The target is a DUF3088 domain-containing protein from the PVC group.

Target sequence: MAARDQLFLLPPLFPDPRAGLGPYHCPECLQVEGLLAAFPFLRDRVEVRYVDFPRPRADVVALIGTENQSCPVLVFAGEPPAGFAAAGRAPSGRSFASGYAAIAAAFAAAHGTSLPHP

Starting antibody Fv, with heavy (HC) and light (LC) chains each numbered sequentially: VH: QVQLVQSGAEVKKPGSSVKVSCKASGYTFTTYFIHWVRQAPGQGLEWIGWILVLFGQSEYNEKFKGKATITADESTNTAYMELSSLRSEDTAVYYCARFLNSTDGGYWGQGTLVTVSS VL: DIQMTQSPSTLSASVGDRVTITCRSSQSDADDDDTEIVEWYQQKPGKAPKLLIYKTSELKSGVPARFSGSGSGTEFTLTISSLQPDDFATYYCFQLFYYEGTFGQGTKVEVK

Backbone model:
Amino acid sequence: MAARDQLFLLPPLFPDPRAGLGPYHCPECLQVEGLLAAFPFLRDRVEVRYVDFPRPRADVVALIGTENQSCPVLVFAGEPPAGFAAAGRAPSGRSFASGYAAIAAAFAAAHGTSLPHP
Amino acid sequence: QVQLVQSGAEVKKPGSSVKVSCKASGYTFTTYFIHWVRQAPGQGLEWIGWILVLFGQSEYNEKFKGKATITADESTNTAYMELSSLRSEDTAVYYCARFLNSTDGGYWGQGTLVTVSS
Amino acid sequence: DIQMTQSPSTLSASVGDRVTITCRSSQSDADDDDTEIVEWYQQKPGKAPKLLIYKTSELKSGVPARFSGSGSGTEFTLTISSLQPDDFATYYCFQLFYYEGTFGQGTKVEVK
Repeated sequence: MAARDQLFLLPPLFPDPRAGLGPYHCPECLQVEGLLAAFPFLRDRVEVRYVDFPRPRADVVALIGTENQSCPVLVFAGEPPAGFAAAGRAPSGRSFASGYAAIAAAFAAAHGTSLPHP
Repeated sequence: QVQLVQSGAEVKKPGSSVKVSCKASGYTFTTYFIHWVRQAPGQGLEWIGWILVLFGQSEYNEKFKGKATITADESTNTAYMELSSLRSEDTAVYYCARFLNSTDGGYWGQGTLVTVSS
Repeated sequence: DIQMTQSPSTLSASVGDRVTITCRSSQSDADDDDTEIVEWYQQKPGKAPKLLIYKTSELKSGVPARFSGSGSGTEFTLTISSLQPDDFATYYCFQLFYYEGTFGQGTKVEVK
């Protein structure tokens, strides 16, 4: 079985006692959830993984280090897709796309989805 | 008017358990965190954990994992903290509190003295 | 585990003195979060703690203006600009690091 790109998201809803009331969502993670809803086949192409809100986010840190653990993040199994120029590179050598806009562009390049409207 | 009213003092033998109640009024019980804090005689404040009823989620100070269980009953707007396997070192005043990192936070119950003696 | 270290443990002072209490956190949020959130509480014997300062520097409604809070990273201070008789009490800092809370060990401010 070929390794898939790994998409890390925060849970759709989470508490934050530092912020007070709740519940909260990560706006960019919710935008990526919207892409998964619009293009359900993405769940067959990428491994979607949920990590808890508190840092450190161990599973992300293990792949791309503490400096790159913001969610949402897409960690490529190999090289970034052709036509996608915005990849970050971790100290481990892994490439990743951080944030909704970069992930949307990576999905469009790799899977033929859509781009964010300007 | 926000109020947190705790159950009365308890005297317990070592090895037994105790369940302290904290009845809330004056606000929407399910959407605010309830924290539990203890203070042994002559000692400082010690954070035990919190509960958020909306998610059914609790978090604990590592020291109290396996010792304390925090629950709530939404139908009666009451939070509970149960301590198991009581020891003399558990003698303390136990407070419930509504921490709120905002202008209208900082409500505390009156405290419940739990005395553990043979 | 997060620890808050308060200093001094005991402080002797006279009415009118400027009093400064310091808390040091064993950890900071090294990630994208630029703000640490510290609360300061006052407690008198036999009473529940009373919130003075939240969000490191915000004065709770009804708390006298002589109280102020400051700090960032791992270092936080509570300052009483001119100590009043009502201010002899024990003071605690409190921090939530995501889901985990920790109090400092307390600072007793007593009459010189």

All structures and outcomes described here are computed predictions, and none is an experimental measurement.

## Trial 1: HC 31 and LC 98

With arginine in place of HC Thr31 and tryptophan in place of LC Tyr98, the modelled interaction gets stronger. The threonine only grazes target Leu21, whereas the arginine's backbone hydrogen-bonds to that of target Gly22. The tryptophan meets the same target residues as the tyrosine (Arg18, Phe53, Pro54 and Arg55) with a broader ring. Either swap could be responsible, and both pass into the incumbent, the best design so far.

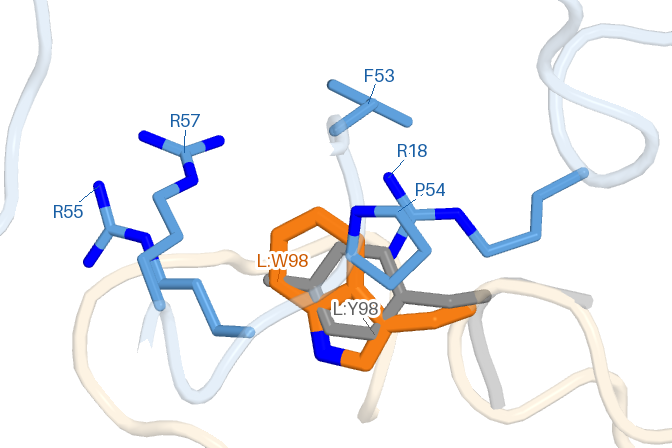
Tryptophan (orange) in place of LC Tyr98 (gray), with target Arg18, Phe53, Pro54 and Arg55 in blue. Each close-up shows one of several predicted models, with close polar atoms joined by dashes; a bond that most other predictions lack is treated as absent in the text.

## Trial 2: HC 55

Methionine in place of HC Phe55 strengthens the modelled interaction and is kept. Both side chains lie against target Leu13, Phe14, Pro15 and Pro23, so the contacts do not explain the gain. A flexible chain may follow this nonpolar surface more closely than a rigid ring.

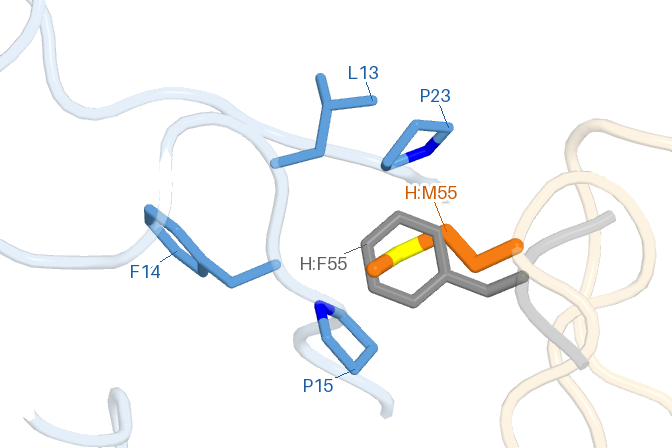
Methionine in place of HC Phe55, beside target Leu13, Phe14, Pro15 and Pro23.

## Trial 3: HC 52

Phenylalanine in place of HC Leu52 makes the modelled interaction stronger and joins the incumbent. Like the leucine, it rests on target Pro15, Gly22 and Pro23, and its aromatic face plausibly suits the proline rings better. Nearby, HC Arg31 adds a hydrogen bond to the backbone of target Gly22, while HC Met55 leaves target Pro23.

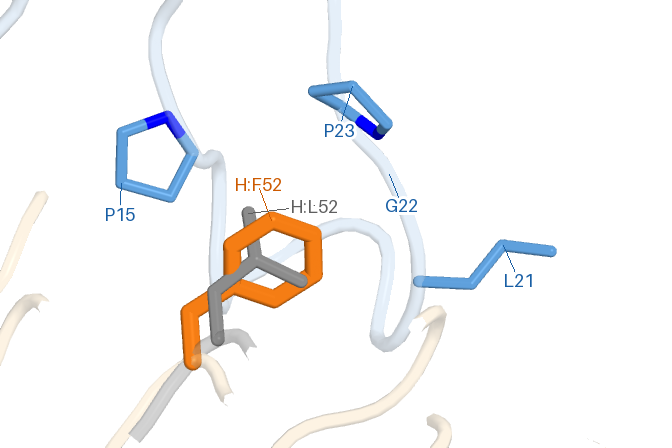
Phenylalanine in place of HC Leu52, with target Pro15, Leu21, Gly22 and Pro23.

## Trial 4: HC 33 and HC 57

This trial puts glycine in place of HC Phe33 and lysine in place of HC Gln57. The modelled interaction becomes much weaker, and the incumbent stays. The phenylalanine spans target Pro15, Asp16, Pro17, Gly20 and Leu21, while glycine makes no lasting contact. HC Arg31 also loses its backbone pairing with target Gly22, and HC Leu100 parts from target Leu21. The lysine retains target Pro15 and gains a salt bridge to target Asp52, so the missing ring is the likelier cause, though it is not tested alone.

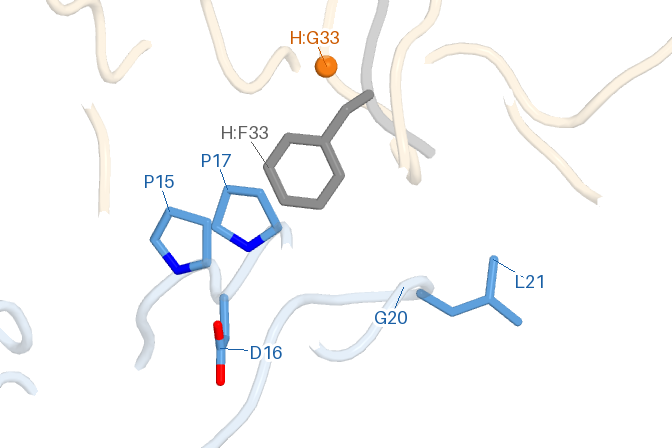
Glycine in place of HC Phe33, with target Pro15, Asp16, Pro17, Gly20 and Leu21.

## Trial 5: HC 33

Tryptophan in place of HC Phe33 greatly weakens the modelled interaction and is discarded. The larger ring still covers target Pro15, Asp16 and Pro17 but misses Gly20 and Leu21, and the backbone bond between HC Arg31 and target Gly22 disappears. A new hydrogen bond from HC Asn101 to the backbone of target Arg18 does not compensate. Being aromatic is apparently insufficient here without a matching shape.

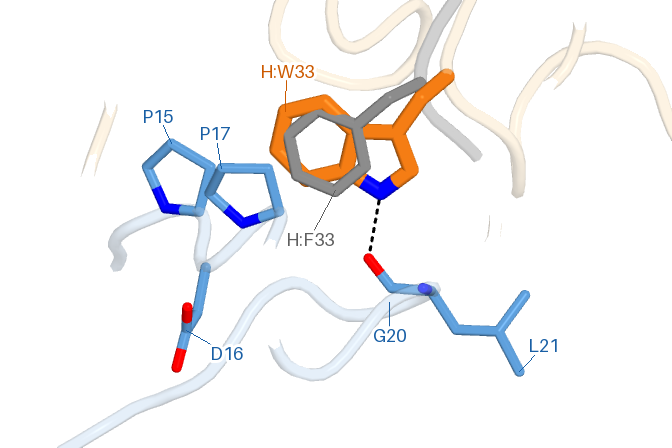
Tryptophan in place of HC Phe33, near target Pro15, Asp16, Pro17, Gly20 and Leu21.

## Trial 6: HC 31

With lysine in place of HC Arg31, the modelled interaction is about the same, so the arginine remains. Lysine preserves the backbone-to-backbone bond with target Gly22 but lacks arginine's additional hydrogen bond to that residue. That extra bond therefore seems to contribute little.

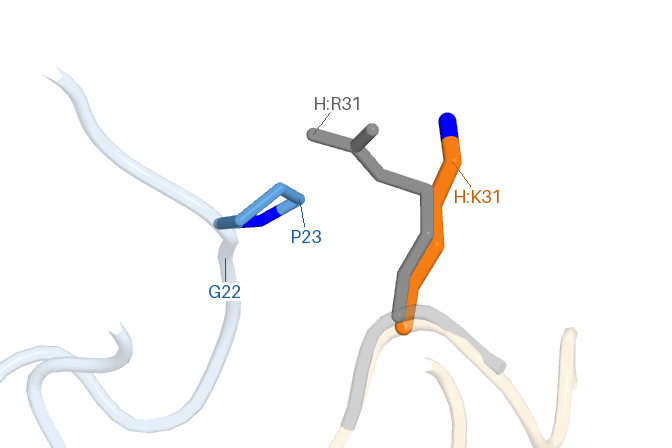
Lysine in place of HC Arg31, beside target Gly22 and Pro23.

## Trial 7: HC 33

Asparagine in place of HC Phe33 leaves the modelled interaction far weaker than the incumbent's, and the swap is dropped. Of the target stretch that the ring covers, the small polar amide only brushes Pro17. The losses spread: HC Arg31 gives up its backbone pairing with target Gly22, HC Phe52 leaves that same glycine, and HC Met55 leaves target Phe14. This suggests that HC Phe33 also positions the target loop for its neighbours.

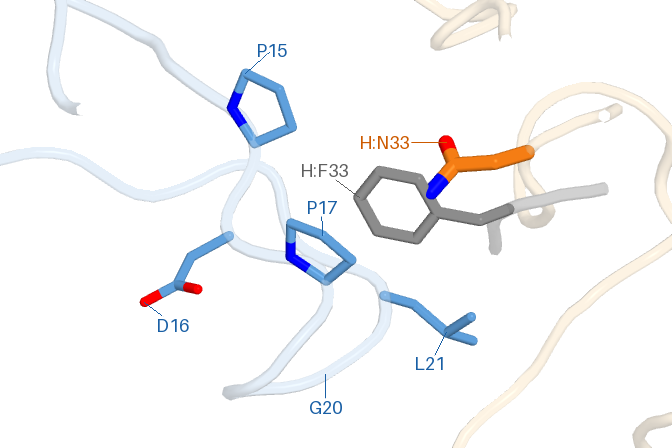
Asparagine in place of HC Phe33, with target Pro15, Asp16, Pro17, Gly20 and Leu21.

## Trial 8: HC 100 and LC 96

The swaps are valine in place of HC Leu100 and tryptophan in place of LC Leu96. The modelled interaction hardly changes, and neither is adopted. HC Leu100 sits against target Gly20 and Leu21, whereas the shorter valine only skims target Ala19 and Gly20. HC Asn101 takes up the vacated contacts, which may offset the loss. The tryptophan, despite its bulk, meets just the same target Pro17 and Arg18 as LC Leu96.

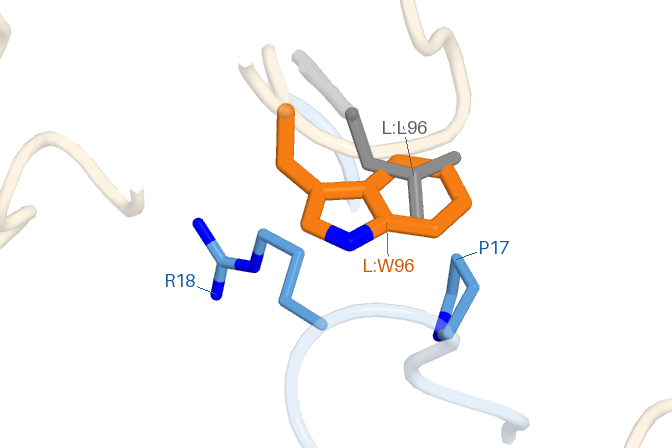
Tryptophan in place of LC Leu96, next to target Pro17 and Arg18.

## Trial 9: HC 33 and LC 98

Tryptophan in place of HC Phe33, together with arginine in place of LC Trp98, gives a much weaker modelled interaction, and the incumbent stands. The arginine forms a salt bridge with target Asp52 and hydrogen-bonds to the backbone of target Pro54 and Pro56, but abandons target Arg18 and Phe53. HC Trp33 this time reaches target Gly20 and Leu21 and misses Asp16. HC Trp50, HC Leu100 and LC Leu96 also shed contacts. Since the HC swap is very costly alone, the arginine's own effect is unclear.

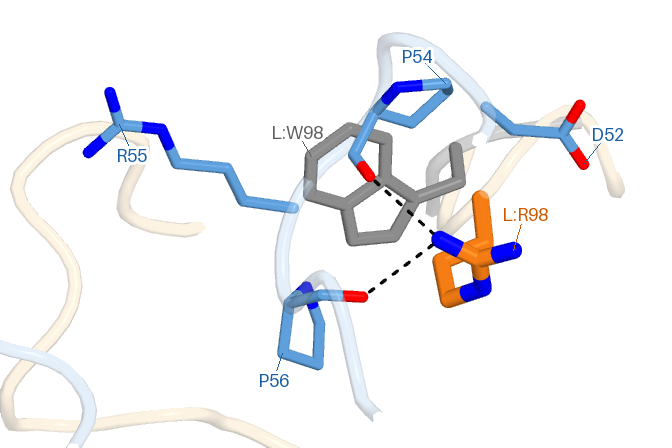
Arginine in place of LC Trp98, with the old binder overlaid on the new pose, near target Asp52, Pro54, Arg55 and Pro56.

## Trial 10: HC 31 and HC 52

With leucine in place of HC Arg31 and valine in place of HC Phe52, the modelled interaction gets weaker, and both are set aside. The leucine keeps only the backbone pairing with target Gly22, as lysine does without penalty in trial 6. The valine holds target Pro15 but falls short of Gly22 and Pro23, although HC Met55 regains the latter. Reduced coverage at HC 52 is the more plausible cause, but the pair leaves this unproven.

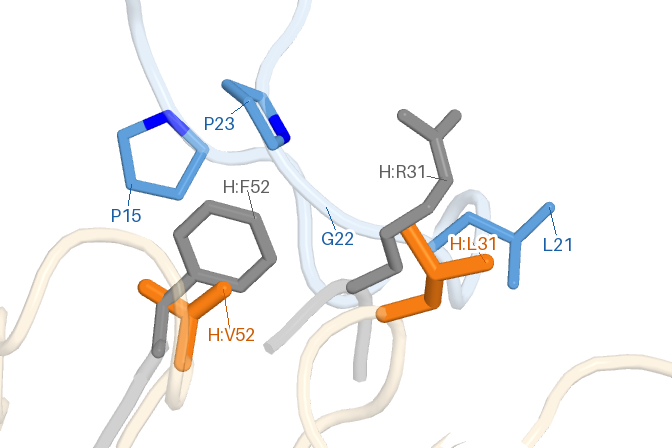
Leucine in place of HC Arg31 and valine in place of HC Phe52, with target Pro15, Leu21, Gly22 and Pro23.

## Trial 11: HC 55 and LC 99

Glycine in place of HC Met55 and phenylalanine in place of LC Tyr99 weaken the modelled interaction sharply, so neither is kept. Glycine forfeits the methionine's contacts with target Leu13, Phe14 and Pro15. The phenylalanine stays on target Pro15, Pro17 and Pro54 but loses Phe53 and, lacking a hydroxyl, the hydrogen bond to the backbone of Pro15. Both swaps may contribute.

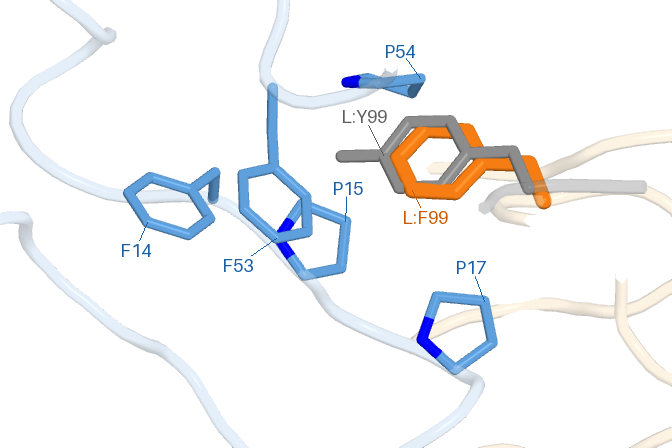
Phenylalanine in place of LC Tyr99, among target Phe14, Pro15, Pro17, Phe53 and Pro54.

## Trial 12: HC 54 and LC 31

Given asparagine in place of HC Leu54 and glutamate in place of LC Asp31, the modelled interaction holds roughly steady, and the incumbent is retained. The asparagine touches target Pro23 as the leucine does. Both acids make only glancing contact with target Arg55 and Thr66, the longer glutamate also brushing Glu67. These positions appear tolerant, unless opposing effects cancel.

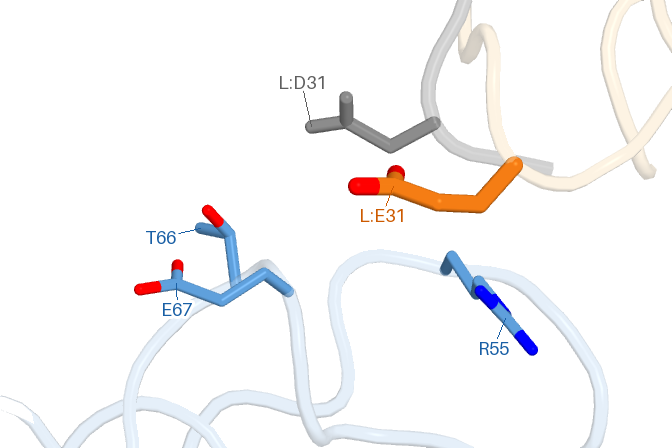
Glutamate in place of LC Asp31, near target Arg55, Thr66 and Glu67.

## Trial 13: LC 99

Arginine in place of LC Tyr99 makes the modelled interaction weaker and is not carried forward. The tyrosine lies against target Pro15, Pro17, Phe53 and Pro54 and hydrogen-bonds to the backbone of Pro15, while arginine keeps only Pro54. The HC contacts rearrange, but new backbone bonds to target Ala19 and Gly20 do not make up the difference. A hydroxyl-bearing ring seems better suited to bridging these target loops than a flexible charged chain.

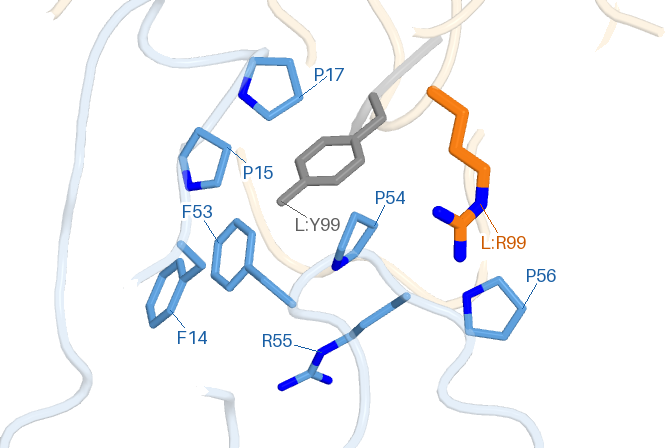
Arginine in place of LC Tyr99, with target Pro15, Pro17, Phe53 and Pro54.

## Trial 14: HC 55 and LC 98

Asparagine in place of HC Met55 comes with glutamine in place of LC Trp98. The modelled interaction is far weaker, and both are rejected. The asparagine has no stable hold on the target. The glutamine trades broad contact with target Arg18, Phe53, Pro54 and Arg55 for a hydrogen bond to the backbone of Arg55. Target Pro15 also loses its contacts with HC Trp50 and HC Gln57 and its hydrogen bond from LC Tyr99. Lost nonpolar contact probably explains the decline, though each swap's share is unknown.

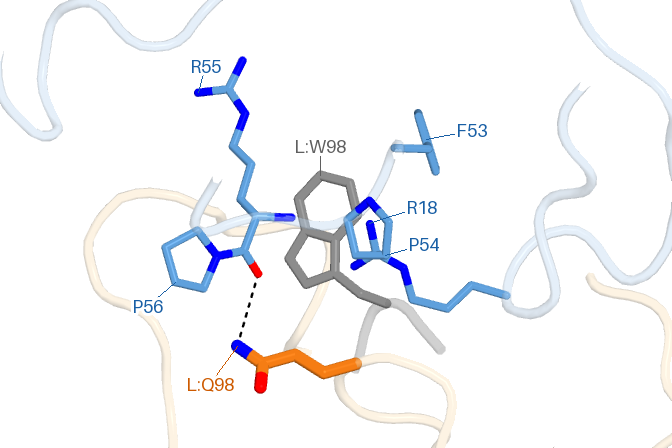
Glutamine in place of LC Trp98, beside target Arg18, Phe53, Pro54 and Arg55.

## The resulting design

The best design is the incumbent from trial 3, carrying HC Arg31, HC Phe52, HC Met55 and LC Trp98. Its modelled interaction is much stronger than that of the starting design, and its interface is predicted with moderate confidence.

Final sequence: VH: QVQLVQSGAEVKKPGSSVKVSCKASGYTFTRYFIHWVRQAPGQGLEWIGWIFVLMGQSEYNEKFKGKATITADESTNTAYMELSSLRSEDTAVYYCARFLNSTDGGYWGQGTLVTVSS VL: DIQMTQSPSTLSASVGDRVTITCRSSQSDADDDDTEIVEWYQQKPGKAPKLLIYKTSELKSGVPARFSGSGSGTEFTLTISSLQPDDFATYYCFQLFWYEGTFGQGTKVEVK

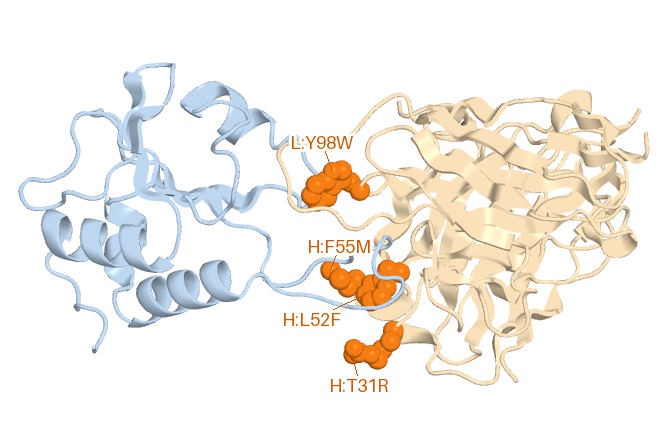
The whole final complex, with the target in pale blue, the binder in pale orange and side chains that differ from the start as orange spheres.

The predictions favor covering the target's proline-rich loops, Leu13 to Pro23 and Phe53 to Arg55, with well-fitted aromatic and nonpolar side chains, supported by hydrogen bonds to the target backbone. The clearest preference is phenylalanine at HC 33, where both a larger ring and a small amide fare much worse. Phenylalanine is favored at HC 52, flexible methionine at HC 55 and tyrosine at LC 99. A large aromatic appears to suit LC 98, although that evidence comes from paired swaps. At HC 31, arginine and lysine serve about equally, each pairing its backbone with target Gly22.

HC 54, HC 100, LC 31 and LC 96 seem to allow some variation. The predictions argue against shrinking the central side chains or exchanging them for polar ones: in these trials, a new salt bridge or hydrogen bond never rescues a design that gives up its close fit over the target's prolines.